Shaping a minibinder against a DUF3168 protein

The target is a DUF3168 domain-containing protein from Hyphomicrobiales, and the sequence used here may be just one domain of it. The site is a patch of beta strands and neighboring loops. All structures and binding outcomes here come from computational prediction rather than measurement.

Target sequence: MALKLVVDAVEARLAAYWNGRTDIYGLNEPLEGDPPKDAQGKPKPFLQVTFPVANSRQLTIGAPGDNWWREEGAIRIEINMRRASGTAEGLTWADELAALFRGKEFGGVQTFAPSSPVQDPNNDAGNYYVLSFAIPYQADIRG

Starting minibinder, 64 residues: SREERRREDREWLMWMARLYANDYKQGKLTDEEYDQFVRFILNQAREKGLDPEFFRKYLEELLQ

Target residues are always marked as such; all others belong to the binder. Helix 1 presents Trp12, Trp15, Met16, Leu19, Tyr20 and Asp23 to the site, while helix 2 presents Glu33, Gln36, Phe40, Gln44, Glu47 and Lys48. Each variant is built on the best design so far, and its mutations are kept only if it improves on that design.

With Tyr20→Ile/Asp23→Glu/Lys28→Arg in place, the target is predicted to be engaged far worse than by the starting design. Tyr20 originally hydrogen-bonds to the backbone of target Ala113, Ser115 and Ala134, and Asp23 to target Ser116, which Lys28 grazes from the binder's loop. The variant cannot be placed reliably, perhaps because both sets of bonds are disturbed.

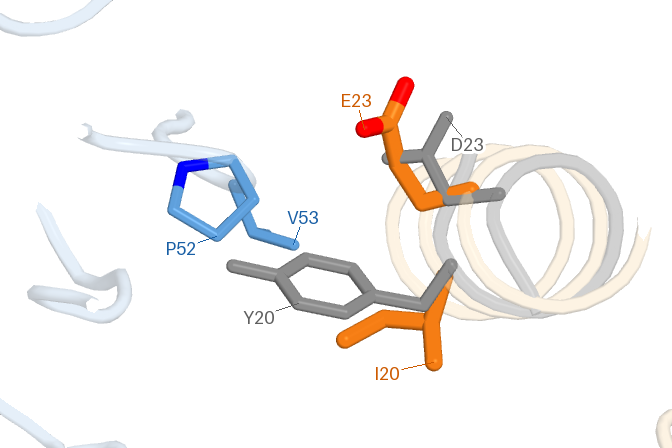
Tyr20→Ile/Asp23→Glu, with the old binder laid onto the new pose, old side chains gray, new ones orange, and target Pro52 and Val53 blue. In every panel, a dashed line is a polar contact in that particular model; only those that persist from model to model count as bonds in the text.

The Tyr20→His/Asn43→Arg form is expected to perform worse than the start. The smaller histidine keeps the bond to target Ala113 but loses tyrosine's others. Arg43 forms a salt bridge with target Glu72, yet lies near target Arg57, whose like charge may offset the gain.

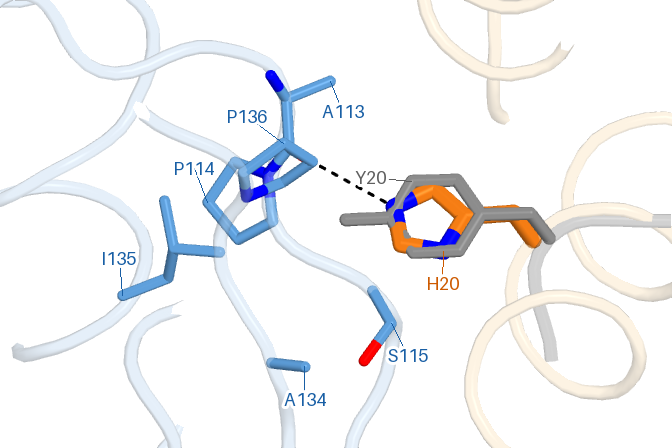
Tyr20→His with target Ala113, Ser115, Ala134 and Pro136.

The Met16→Ile/Leu19→Lys variant binds far more weakly than the start in the prediction, and its placement is uncertain. Met16 normally rests against target Ala74 and Ala134, and Leu19 against target Ser115 and Val118. A branched side chain and a charge plausibly fit this largely nonpolar patch poorly.

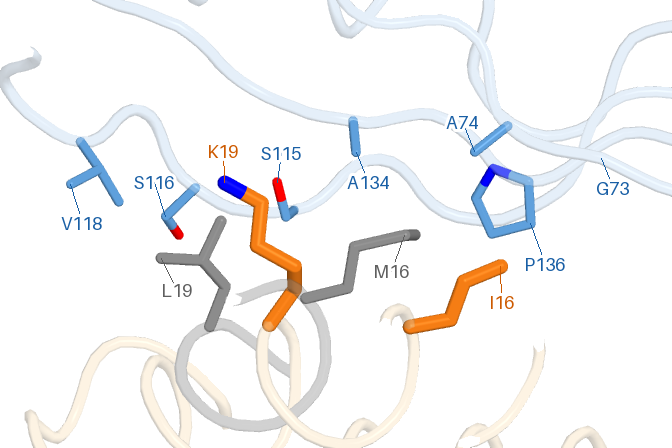
Met16→Ile/Leu19→Lys with target Ala74, Ser115, Val118 and Ala134.

In terms of predicted binding, Phe40→Asp/Gln44→Phe is a large step backward, giving no dependable complex. Phe40 covers target Gly73 and Pro136, where aspartate would probably bury an unpaired charge. Phenylalanine at 44 also cannot reproduce glutamine's hydrogen bonds to target Asn55 and the backbone of target Glu72.

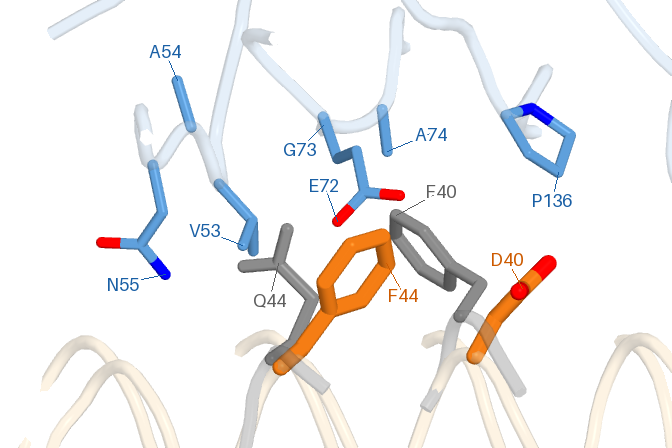
Phe40→Asp/Gln44→Phe with target Asn55, Glu72, Gly73 and Pro136.

With Phe40→Trp/Glu47→Leu applied, modelled binding is greatly reduced. Trp40 adds contacts with target Ala74 and Phe112, and Leu47 with target Arg57. However, Trp12, Trp15 and Met16 lose touch with target Arg76, Phe133 and Ala74, respectively. The larger ring may win its contacts at helix 1's expense.

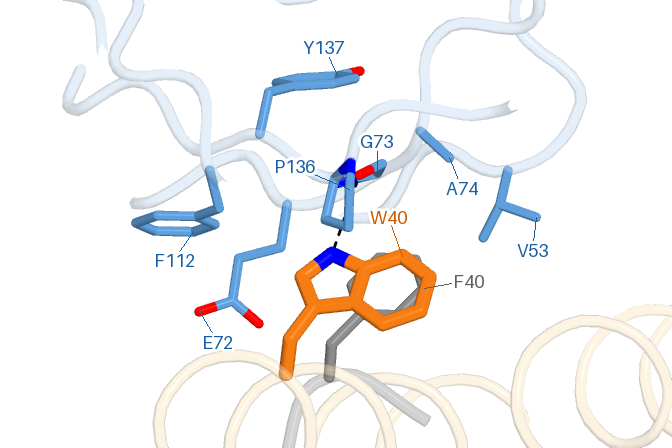
Phe40→Trp with target Gly73, Ala74, Phe112 and Pro136.

Relative to the start, Trp15→Phe/Asn43→Arg is predicted to strongly disfavor complex formation. Phe15 retains target Val118 but misses target Phe133, and Met16 loses target Ala134. Arg43 again meets both target Glu72 and Arg57, so lost packing and repulsion could each contribute.

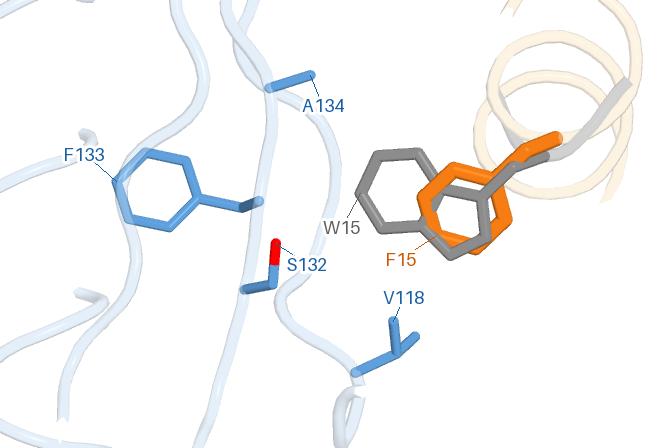
Trp15→Phe with target Val118, Phe133 and Ala134.

With Asp9→Ile/Gln44→Met in place, the target is predicted to be engaged better than by the start. Met44 trades glutamine's hydrogen bonds for packing along target Val53, Ala54, Asn55 and Glu72, and Glu47 gains a hydrogen bond to target Asn55. Ile9, on helix 1, only brushes target Val53. A flexible nonpolar chain may suit these strands, though the mutations are not tested apart. Both are carried forward.

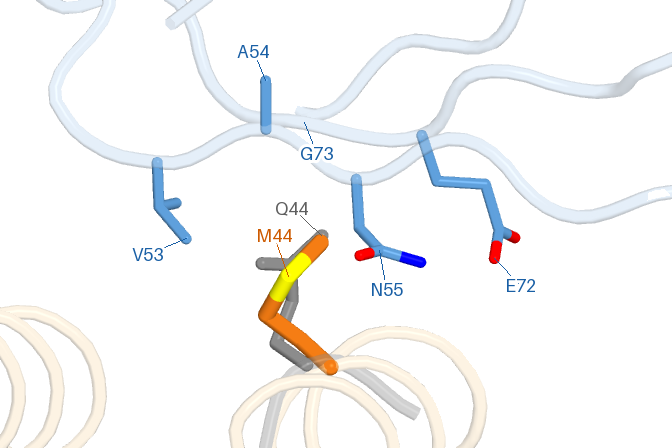
Gln44→Met with target Val53, Ala54, Asn55 and Glu72.

The Leu29→Ile/Lys48→Arg form is computed to perform worse than the best design so far. Arg48 keeps the hydrogen bond to the backbone of target Ala54 but no longer lies against target Asn55. In the loop, position 29 loses a faint contact with target Pro114. These small changes do not clearly explain the result.

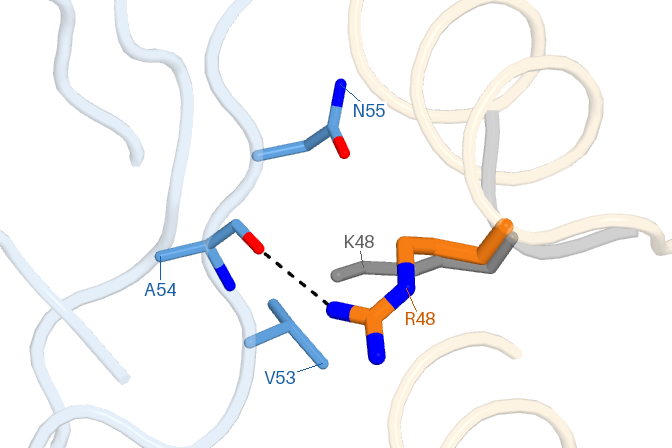
Lys48→Arg with target Val53, Ala54 and Asn55.

The Glu33→Lys/Lys48→Arg variant is expected to bind far more weakly than the best design so far. Reversing the charge at 33 removes a salt bridge with target Arg102 and contact with target Ala113, while Gln36 leaves target Phe112. Arg48 preserves lysine's contacts here, making the reversal a plausible but unproven cause.

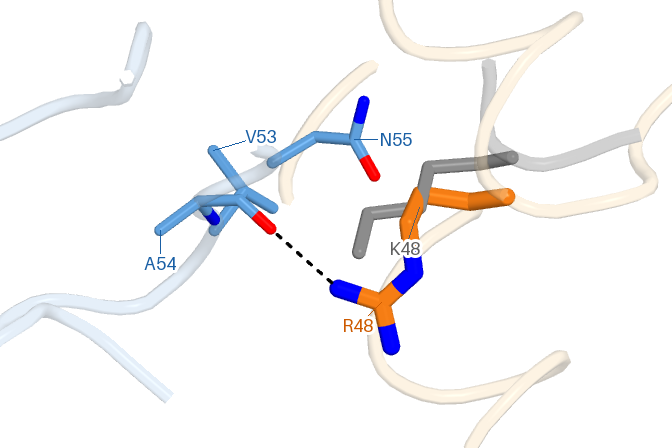
Lys48→Arg in this variant, with target Val53, Ala54 and Asn55.

For modelled binding, Trp15→Val/Leu19→His is a step backward. Trp15 spans target Val118, Phe133 and Ala134, whereas valine makes no lasting contact, presumably for lack of reach. His19 keeps target Val118 but loses target Ser115.

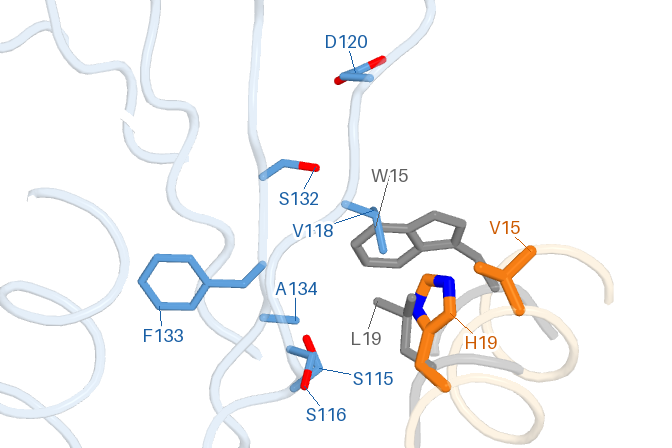
Trp15→Val/Leu19→His with target Ser115, Val118, Phe133 and Ala134.

With Arg2→Glu/Glu47→Met applied, predicted binding is reduced. Met47 still touches target Asn55 but loses the hydrogen bond to it. Position 2 makes no consistent contact in either form, though nearby Arg5 loses its bond to the backbone of target Pro52. Either loss could matter.

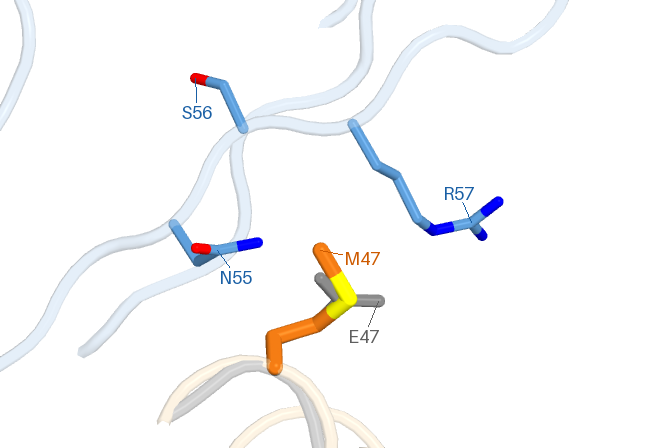
Glu47→Met with target Asn55, Ser56 and Arg57.

Relative to the best design so far, Trp12→Ile/Lys28→Tyr is predicted to favor complex formation. Ile12 stays against target Pro52 and gives up target Arg76, which Trp15 now reaches. Tyr28, like lysine, only skims target Ser116. Less bulk at 12 may let Trp15 settle better. Both mutations are kept.

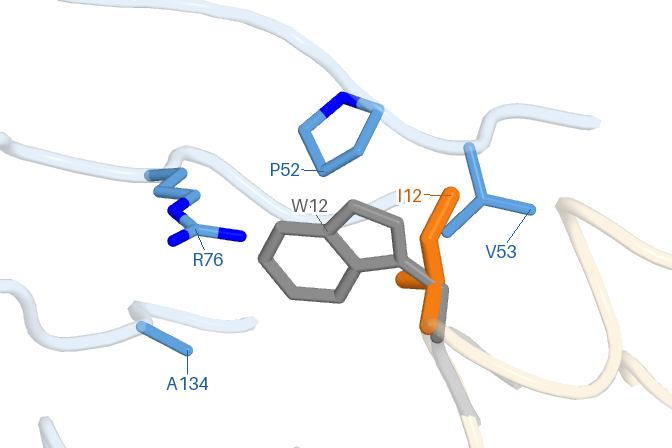
Trp12→Ile with target Pro52, Val53 and Arg76.

With Ile12→Phe/Tyr20→Phe/Tyr28→Lys in place, the modelled target engagement is better than that of the best design so far. Phe12 extends from target Pro52 to target Val53 and Ala74. Phe20 gives up tyrosine's hydrogen bonds but nestles against target Ala113, Pro114, Ser115 and Pro136, the last now also reached by Met16. This suggests that the hydroxyl is dispensable when the ring fits. All three are carried forward, restoring Lys28.

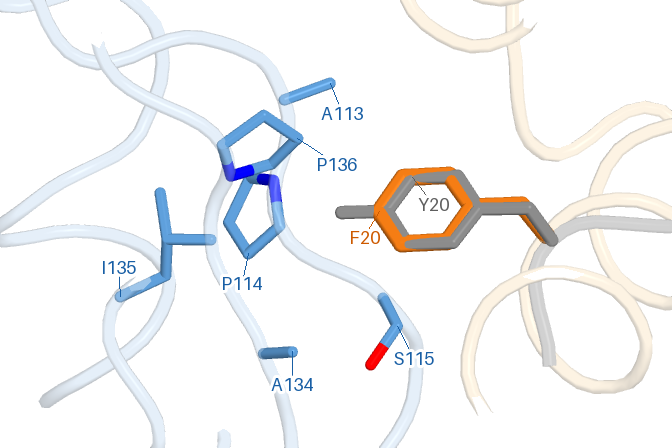
Tyr20→Phe with target Ala113, Pro114, Ser115 and Pro136.

The Phe12→Met/Phe40→Met form is expected to perform far worse than the best design so far. Met12 holds only target Pro52, and Met40 exchanges target Gly73 for target Glu72 while keeping target Pro136. Flexible chains probably cover these small target residues less well than flat rings.

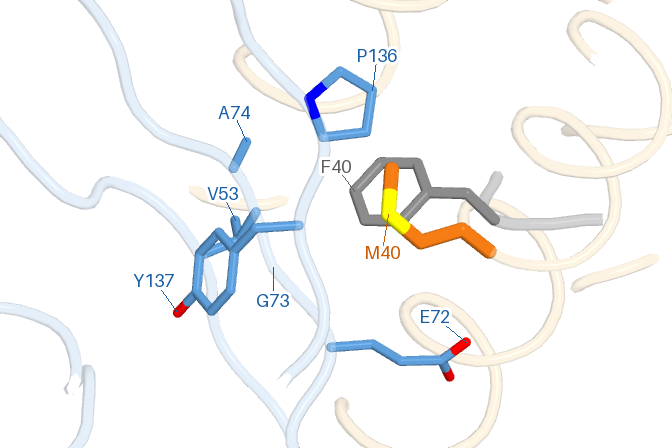
Phe40→Met with target Glu72, Gly73 and Pro136.

The Leu13→Met/Gln36→Val/Asn43→Ser variant and the best design so far are predicted to bind about equally. Val36 meets target Phe112 as glutamine does, Ser43 hydrogen-bonds to target Glu72, and position 13 loses only a marginal contact with target Val53. These positions seem to allow some variety, but the mutations are not kept.

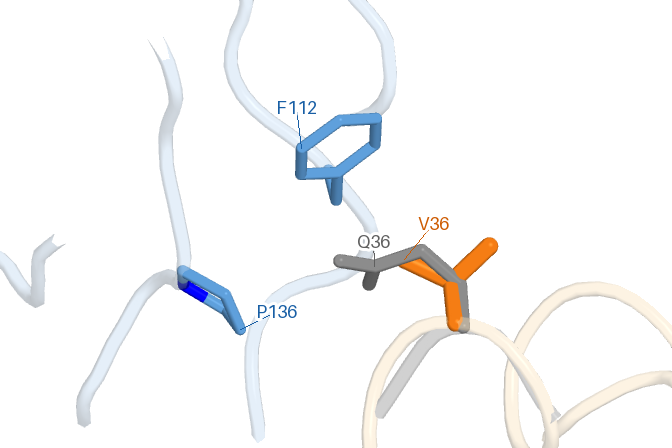
Gln36→Val with target Phe112 and Pro136.

In terms of computed binding, Phe20→Leu/Phe40→Val is a large step backward. Both rings that flank target Pro136 are removed, and no trustworthy binding arrangement emerges. Since the replacements are still nonpolar, size and shape appear to matter as well as hydrophobicity.

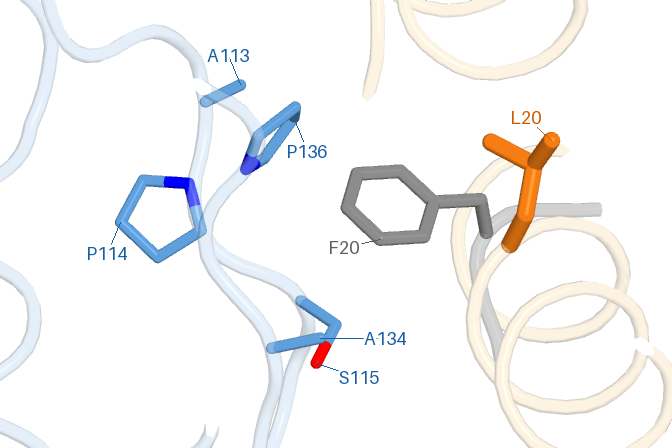
Phe20→Leu with target Ala113, Pro114, Ser115 and Pro136.

With Lys28→Phe/Glu33→Lys/Glu47→Ile applied, binding is expected to be reduced. Lys33 again forfeits the salt bridge with target Arg102, and Ile47 cannot hydrogen-bond to target Asn55. Phe28 makes only glancing contact with target Ser116 and probably offers little in return.

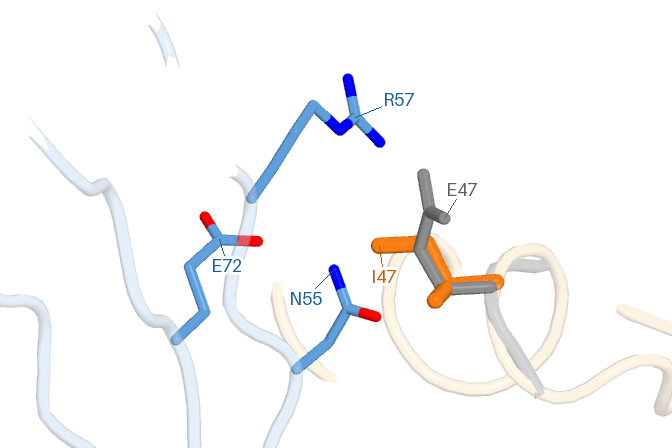
Glu47→Ile with target Asn55, Arg57 and Glu72.

Relative to the best design so far, Phe20→His/Lys48→Ser is predicted to leave complex formation about unchanged. His20 packs less widely but hydrogen-bonds to the backbone of target Ala113. Ser48 bonds to target Asn55 instead of target Ala54, while Glu47 loses its own bond to target Asn55. Gains and losses may cancel, and neither mutation is kept.

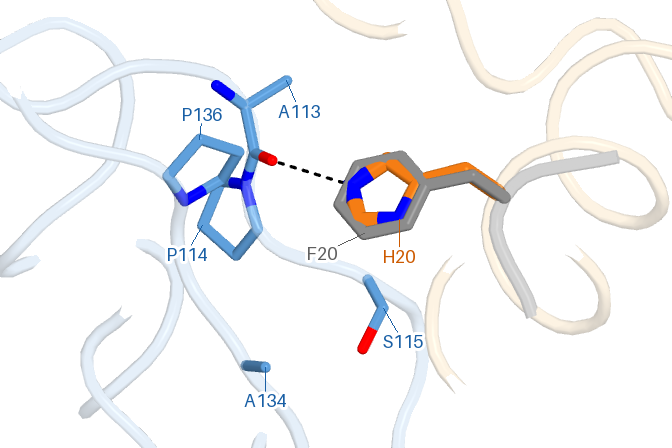
Phe20→His with target Ala113, Ser115 and Pro136.

The best design overall carries Asp9→Ile/Trp12→Phe/Tyr20→Phe/Gln44→Met. It is predicted to bind far better than the start, with a confidently modelled interface.

Final sequence: SREERRREIREFLMWMARLFANDYKQGKLTDEEYDQFVRFILNMAREKGLDPEFFRKYLEELLQ

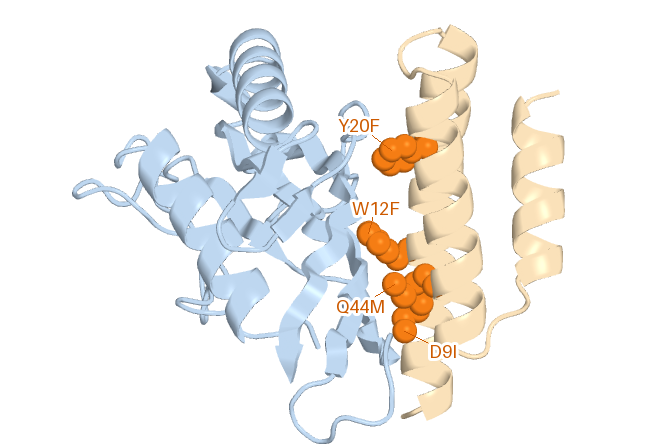
The final complex, with the target pale blue, the binder pale orange and side chains that differ from the start as orange spheres.

The predictions favor an aromatic and nonpolar core on this target. Helix 1 supplies Phe12 over target Pro52, Val53 and Ala74, a large Trp15 reaching target Val118 and Phe133, and nonpolar Met16 and Leu19 alongside. Rings at 20 and 40 flank target Pro136. Phenylalanine suits both, with histidine tolerated at 20 in one combination. Ile9 and Met44, favored as a pair, extend the packing around target Val53.

Around that core, the favored designs keep polar partners: Asp23 for target Ser116, acidic Glu33 for target Arg102, Glu47 for target Asn55, and Arg5 and Lys48 for the target backbone. Because every variant combines mutations, the warnings for single positions are inferences. The predictions argue against shrinking Trp15, putting charge into the core, using aliphatic side chains at 20, replacing Phe40 with something larger or smaller, reversing the charge at 33, making 47 nonpolar, and placing arginine at 43 or 48.